Nanobody variants against a Nudix hydrolase domain-containing protein

Target, a Nudix hydrolase domain-containing protein: MSDSQPQEVVAQPRTAAGVLFFDEDDRVLLVKPTYKPGWEIPGGYLHAGETPSEGAAREVKEELGITPPIGRLLVADWAPHPTEGDKLLFVFDGGVLPAHELDRIAVDQVEVGGYAFHTTAQLDELLIPRLARRVDAACAARTRSETVYLEHGATRP

Starting nanobody, numbered sequentially along the chain: EVQLVESGGGLVQAGGSLRLSCAASGFTFSLNHMGWYRQAPGKQRVVVASINAGGSTHYANSVKGRFTISRDNAKNTVYLQMNSLKPEDTAVYYCARISDGELQRLFSWGQGTQVTVSS

Backbone model:
């Protein structure tokens, strides 16, 4: 008797992690990629064997040259991409960066060409819509001491 | 596997021109950002020009008006036309494929092609 049942296909999402840093006025740190005009937050894909917080810390070191504490999770976002498939994105609270960490920031100049702090009111202007929603939700979660689940940068109805 | 093969480098006198090409394979070329970066001796690699999937271009200030990036999606090839070359343009030029997404900036690089501009 042969086994005719097909093997079940399971989701194998690519996983990314990012970090929100703030200044004393609760503005959010955004990074400027070298290859496009838009802004993003620090972060990137996990390597095999990394936890999301480890990946976040590594990306912050690579992009900004600093190793500040990475705090609690603010957002988990299931956000598939048309060409990259299933994706799961984590956003962590990096807290307020003190002046001595700000003085040490050294952007990598290869992937990230600059950084700046922006108000949450500017996010729709500077970020693609899904990322703007994700950062807004993360900021709200931080204020409420919560972690939120999103899909495509939005809460579920 | 992603492969990026640069060509067209060489020695040229100041004021001259060169055209670099980068033949790409192993990914959906038309959906990706492409770029040219360069690394001068003793310096870090820096952006020269980039072109997104829709054809919008961006240039480093030092090359605006002199260099033009373009792509041919039918040939899976990105080009850098370099005019009015200066000795400061001497560098190894790298083609980059950039898989750009939310919280994702994944770079793949070619092996580079030397451009030398003599005064």
């Amino acid at each position: 008797m042969s086994d005719s049942q097909p093997q079940e296909v399971v989701a194998q999402p690519r996983t990314a992690a990012g970090v929100l840093f703030f200044d004393e006025d609760d503005r959010v740190l955004l990074v400027k990629p070298t290859y496009k005009p838009g802004w993003e937050i620090p972060g990137g894909y996990l390597h095999a064997g990394e936890t999301p917080s480890e990946g976040a810390a590594r990306e912050v070191k690579e992009e900004l040259g600093i190793t500040p504490p990475i705090g609690r999770l603010l957002v988990a976002d299931w956000a598939p991409h048309p060409t990259e498939g299933d994706k799961l994105l984590f956003v962590f609270d990096g807290g307020v960066l003190p002046a001595h960490e700000l003085d040490r920031i050294a952007v990598d100049q290869v992937e990230v060409g600059g950084y700046a702090f922006h108000t949450t009111a500017q996010l729709d202007e500077l970020l693609i819509p899904r990322l703007a929603r994700r950062v807004d939700a993360a900021c709200a979660a931080r204020t409420r001491s919560e972690t939120v689940y999103l899909e495509h940068g939005a809460t579920r109805p | 596997e992603v492969q990026l093969v640069e060509s067209g480098g060489g020695l040229v006198q100041a004021g001259g021109s060169l055209r670099l090409s980068c033949a790409a394979s192993g990914f959906t070329f038309s959906l990706n950002h492409m770029g040219w970066y360069r690394q001068a001796p003793g310096k870090q690699r820096v952006v020269v020009a980039s072109i997104n999937a829709g054809g919008s271009t961006h240039y480093a200030n030092s090359v605006k008006g002199r260099f033009t990036i373009s792509r041919d999606n039918a040939k899976n090839t990105v080009y850098l036309q370099m005019n009015s070359l200066k000795p400061e343009d001497t560098a190894v030029y790298y083609c980059a494929r950039i898989s750009d997404g939310e919280l994702q900036r994944l770079f793949s690089w070619g092996q580079g092609t030397q451009v030398t501009v003599s005064s």

All structures and effects on binding described here were computed, and none was measured in an experiment.

The replacement I98V, in the binder's CDR3, ranked far worse than the starting design. Ile98 had rested against target Tyr35, and with valine the complex could not be modelled reliably. Valine is only one carbon smaller, which suggested that this contact depended on a close fit. The starting design remained the running best.

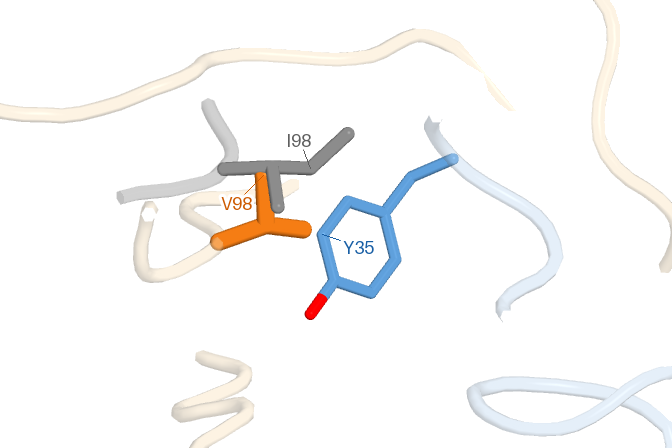
Binder replacement I98V beside target Tyr35, with the old side chain in gray, the new one in orange and the target in blue. Only one of the repeated predictions is pictured each time, with dashes for its possible hydrogen bonds; the discussion ignores those that don't recur across predictions.

Together, L103P and F107Y were predicted to impair binding severely and were dropped. In CDR3, Leu103 had contacted target Ile41 and Leu89 and shared a backbone hydrogen bond with Gly44, while binder Phe107 lay against target Tyr35 and Glu111. The variant gave no dependable binding geometry. Proline may have distorted the loop, or the tyrosine hydroxyl may have lacked room, but the effects could not be separated.

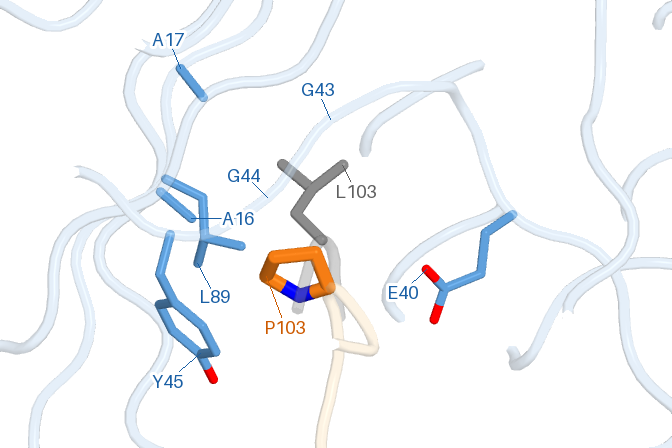
Binder replacement L103P among target residues including Ala16, Gly44 and Leu89.

With R105N, the predicted effect was strongly negative. Arg105 in CDR3 had formed salt bridges with target Glu40 and Glu63, hydrogen-bonded to the backbone of Ile41 and Gly43, and lain along Pro33 and Tyr35. The variant could not be placed on the target with confidence. Asparagine, short and neutral, presumably supplied neither the reach nor the charge for this acidic site, and arginine was kept.

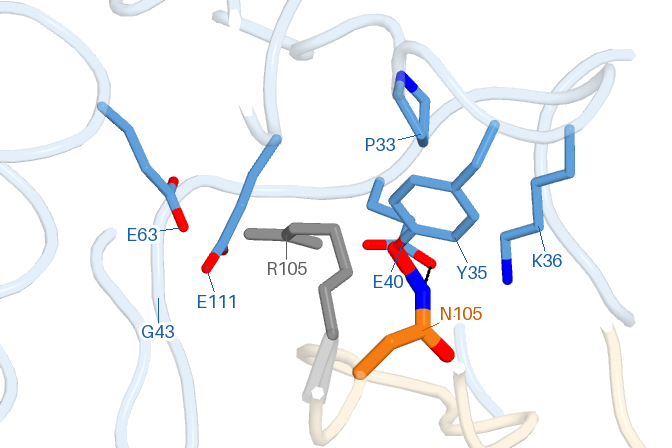
Binder replacement R105N with target Tyr35, Glu40, Gly43 and Glu63.

A variant combining S99T and F107Y in CDR3 ranked far below the running best. Binder Ser99 had hydrogen-bonded to target Glu84, and binder Phe107 had contacted target Tyr35 and Glu111; the new model was too uncertain to interpret. Both variants containing F107Y had fared badly, which cast suspicion on the tyrosine, although threonine's extra methyl group could also have been responsible here. Neither replacement was kept.

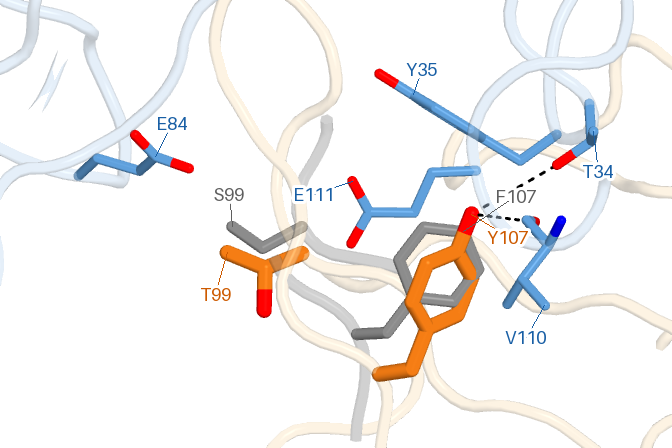
Binder replacements S99T and F107Y with target Tyr35, Glu84 and Glu111.

R105K was computed to be highly unfavorable. Lysine retained the positive charge but reproduced none of arginine's contacts, and it ended up near the like-charged target Arg58. Elsewhere, binder Asp100 lost its hold on target Tyr35, bonding instead to His81 and approaching the acidic Glu84. Charge alone seemed insufficient: the site probably required arginine's flat guanidinium group, which can engage carboxylates and backbone carbonyls at once. Arg105 stayed.

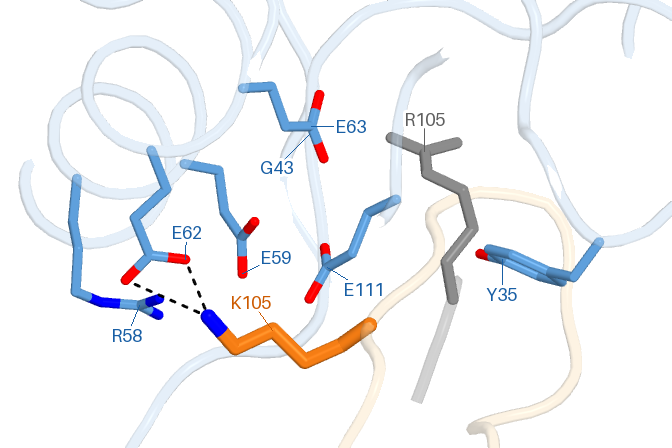
Binder replacement R105K with target Tyr35, Arg58 and Glu63.

Shortening a CDR3 acid through E102D was predicted to improve binding. Like the glutamate, Asp102 formed salt bridges with Arg130 and Arg134 on a target helix. It gave up contact with target Ile128, and binder Tyr37 no longer leaned on target Val110. Aspartate may have held the same charge pairing with less side-chain freedom to lose, though no new contact accounted for the gain. This variant became the running best.

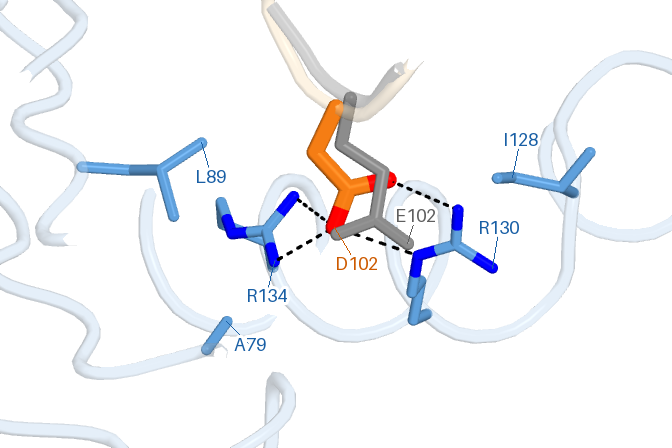
Binder replacement E102D with target Ile128, Arg130 and Arg134.

When S99N was added, the modelled interface improved. Binder Asn99 preserved the hydrogen bond that serine had made to target Glu84, and binder Gln104 gained one to target Tyr45. The longer amide may have reached the glutamate while letting CDR3 settle more comfortably. The running best now carried both E102D and S99N.

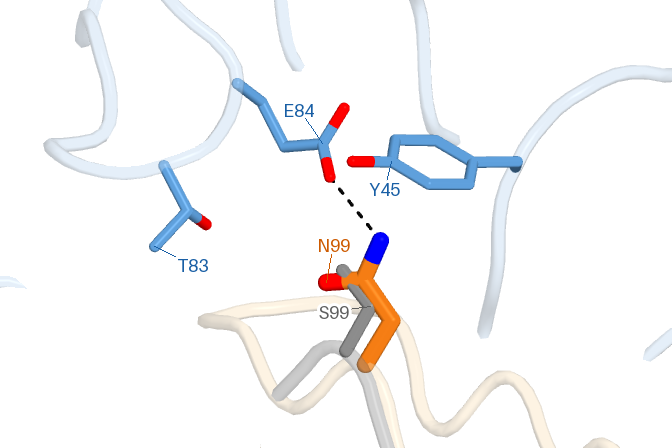
Binder replacement S99N with target Tyr45, Thr83 and Glu84.

L106T left the ranking essentially unchanged. Leucine and threonine alike only grazed target Tyr45 from this CDR3 position, which probably explained why a smaller, more polar side chain was tolerated. The hydrogen bond from binder Gln104 to target Tyr45 disappeared at no evident cost. The running best retained Leu106.

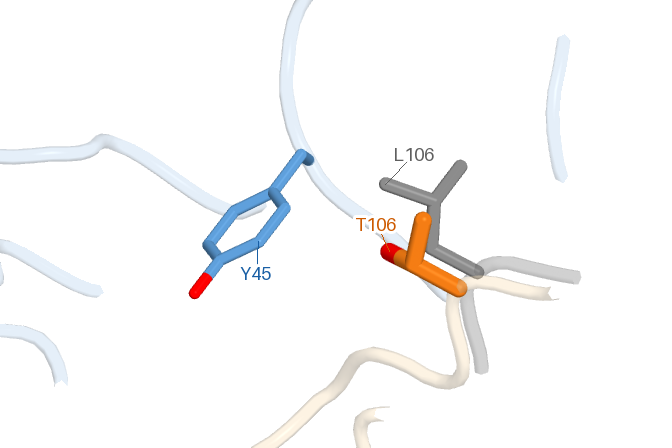
Binder replacement L106T beside target Tyr45.

In CDR2, H58K ranked far worse and was set aside. His58 had made only glancing contact with the target loop from Thr34 to Lys36. The new lysine lay against target Lys36 and hydrogen-bonded to its backbone, but also came close to target Lys32. Binder Asn99 lost its bond to target Glu84, and binder Leu31 parted from target Thr83. Charge repulsion and these losses plausibly outweighed the added hydrogen bond.

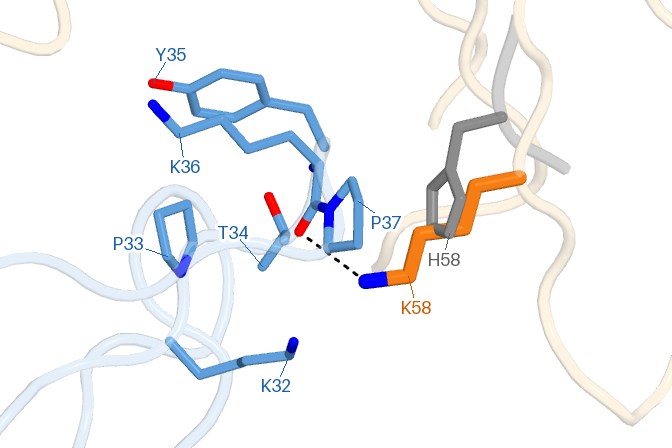
Binder replacement H58K with the target segment from Lys32 to Pro37.

The predicted effect of S50F with G101Y was sharply negative. Ser50 in CDR2 had nestled against target Tyr35 and hydrogen-bonded to its backbone, whereas Gly101 in CDR3 just brushed target Glu40. No trustworthy complex emerged once both carried aromatic rings. Crowding was a likely cause, though either position could have produced it, and both small residues were retained.

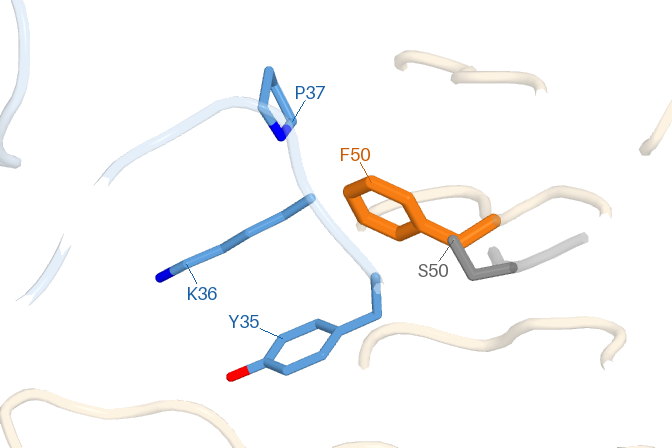
Binder replacement S50F with target Tyr35, Lys36 and Pro37.

On combining L103D and R105G, the modelled interface deteriorated greatly. Binder Asp103 found a salt bridge with target Lys87 and still touched Leu89, but abandoned leucine's nonpolar contacts with target Ala16, Ala17 and Ile41. Binder Gly105 offered only a backbone hydrogen bond to target Tyr35 in place of arginine's network, and binder Gln104 came away from target Tyr45. Either replacement could have been costly, and the pair was discarded.

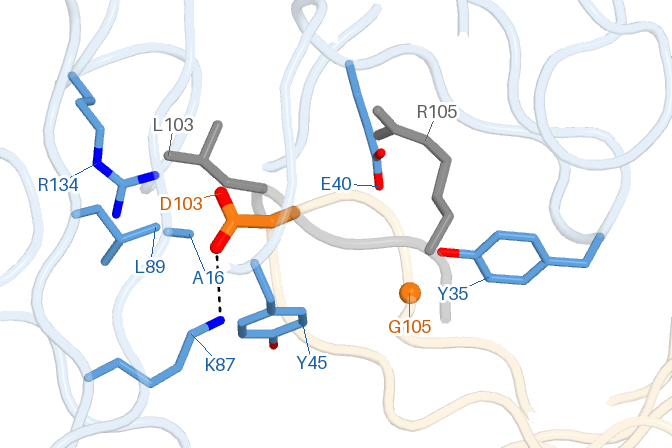
Binder replacements L103D and R105G with target Ala16, Tyr35, Glu40, Lys87 and Leu89.

I98V, this time on the background of E102D and S99N, again ranked far worse. Here the model showed valine still touching target Tyr35. The backbone of binder Asp102 gained a hydrogen bond to target Lys87, while binder Gln104 lost its bond to target Tyr45. These small shifts did not explain so large a drop, although a looser fit against Tyr35 remained possible. Ile98 was kept.

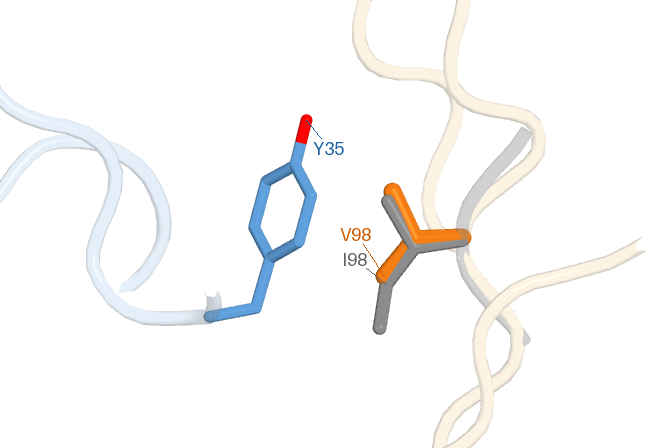
Binder replacement I98V next to target Tyr35.

The pair S50T and N99D was computed to be unfavorable and was not carried forward. Binder Thr50 reproduced serine's contacts with target Tyr35. Binder Asp99 gained a salt bridge to target Arg14, but exchanged the hydrogen bond with target Glu84 for a close approach of negative charges. That repulsion seemed the likelier cause, since aspartate cannot donate a hydrogen bond as asparagine can, but neither replacement was examined alone.

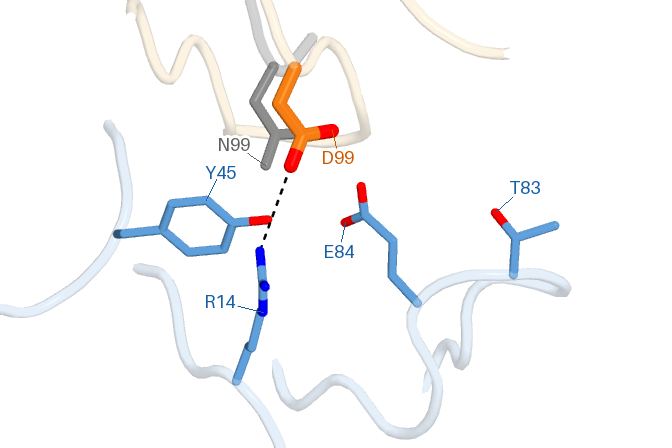
Binder replacement N99D with target Arg14, Thr83 and Glu84.

I98L was predicted to impair binding greatly, leaving the running best as it was. Where isoleucine had sat against target Tyr35, leucine yielded no reliable bound arrangement. Leucine matches isoleucine in size but branches farther from the backbone, while valine shares the branching but is smaller. Taken together, the variants suggested that this position needed both isoleucine's volume and its shape.

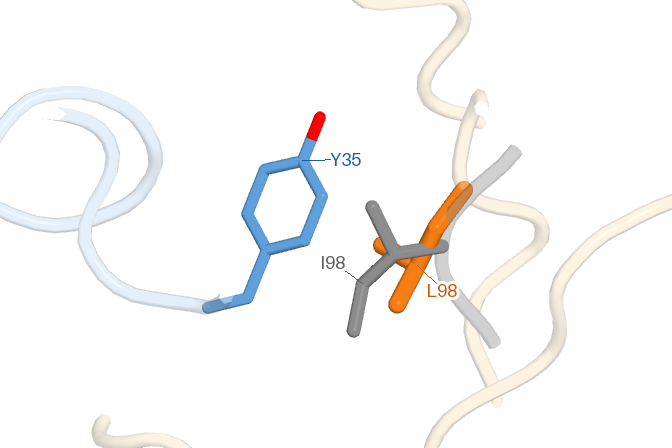
Binder replacement I98L beside target Tyr35.

The R105F variant ranked far worse and was rejected. Its ring kept the contacts with target Pro33, Tyr35 and Glu40, but could form neither the salt bridges to Glu40 and Glu63 nor the hydrogen bonds to the target backbone. Filling the space was apparently no substitute for satisfying the polar groups around it.

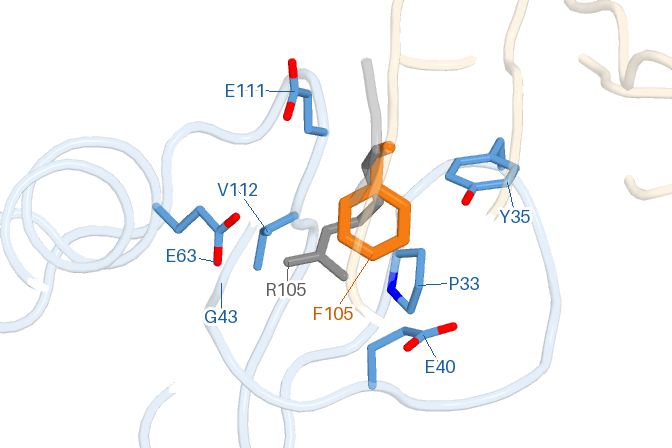
Binder replacement R105F with target Pro33, Tyr35, Glu40 and Glu63.

Trimming a CDR3 side chain with Q104A had a negative predicted effect. Alanine stayed against target Gly44 and Tyr45 but lost glutamine's hydrogen bonds to Tyr45 and Lys87. Binder Arg105 also lost its bond to the backbone of target Ile41, and framework Gln44 its contact with target Gln109. Because the Tyr45 bond had been dispensable in L106T, the other losses probably mattered more. Gln104 was retained.

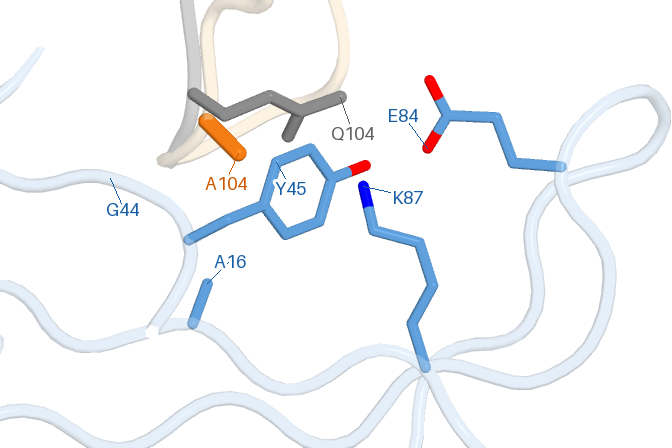
Binder replacement Q104A with target Gly44, Tyr45 and Lys87.

L103I together with L106T was computed to be favorable and became the running best. Binder Ile103 kept the contacts with target Ala16, Ala17 and Ile41 and added Gly18 and Gly43, while giving up Leu89 and the backbone bond to Gly44. Binder Thr106 only skimmed target Tyr45. Among other adjustments, the backbone of binder Gly101 bonded to target Glu40, binder Val47 and His58 closed on target Tyr35 and Lys36 respectively, and binder Arg105 left target Pro33. Since L106T alone had been neutral on this background, the gain most likely came from isoleucine's fit in the nonpolar pocket.

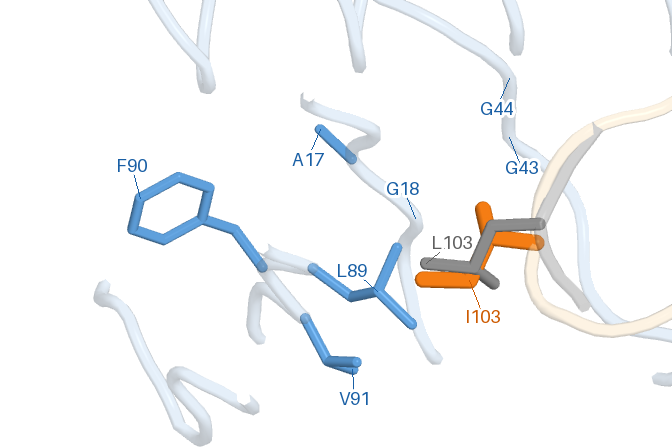
Binder replacement L103I with target Ala17, Gly18, Gly43, Gly44 and Leu89.

The best design overall carried S99N, E102D, L103I and L106T. It ranked far better than the start, and its interface was modelled with confidence.

Final nanobody sequence: EVQLVESGGGLVQAGGSLRLSCAASGFTFSLNHMGWYRQAPGKQRVVVASINAGGSTHYANSVKGRFTISRDNAKNTVYLQMNSLKPEDTAVYYCARINDGDIQRTFSWGQGTQVTVSS

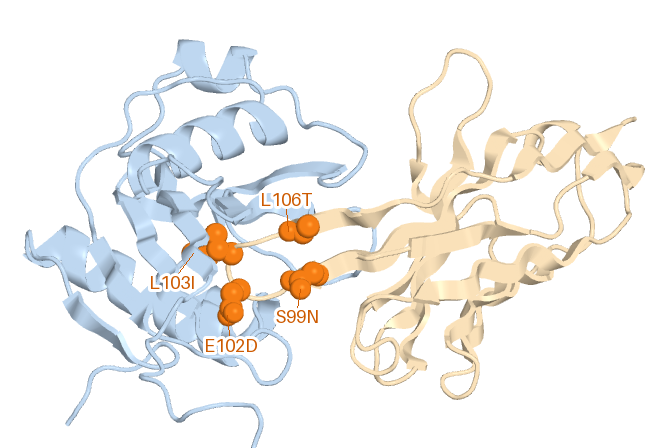
The whole final complex, with the target in pale blue, the binder in pale orange and the side chains that differ from the start as orange spheres.

Against this target, the predictions favored an interface carried mainly by CDR3. They called for arginine at binder position 105, facing target Glu40, Glu63 and nearby backbone, and isoleucine at 98 against target Tyr35. The preferred binder also had a short acid at 102 for target Arg130 and Arg134, a branched nonpolar residue at 103, apparently best as isoleucine, for the pocket around target Ala17 and Ile41, and neutral amides at 99 and 104 to hydrogen-bond with target Glu84 and Lys87. Binder Ser50, His58, Asp100 and Phe107 surrounded target Tyr35, with framework residues holding the loops around target Thr34 and Val110. Binder position 106 accepted either leucine or threonine.

The predictions argued against even conservative replacements at binder positions 98 and 105, against lysine at 58 near the target's own lysines, and against removing the amide at 104. On less direct evidence, drawn only from paired replacements, they also disfavored aspartate or threonine at 99, proline or aspartate at 103, bulky rings at 50 and 101, and tyrosine at 107.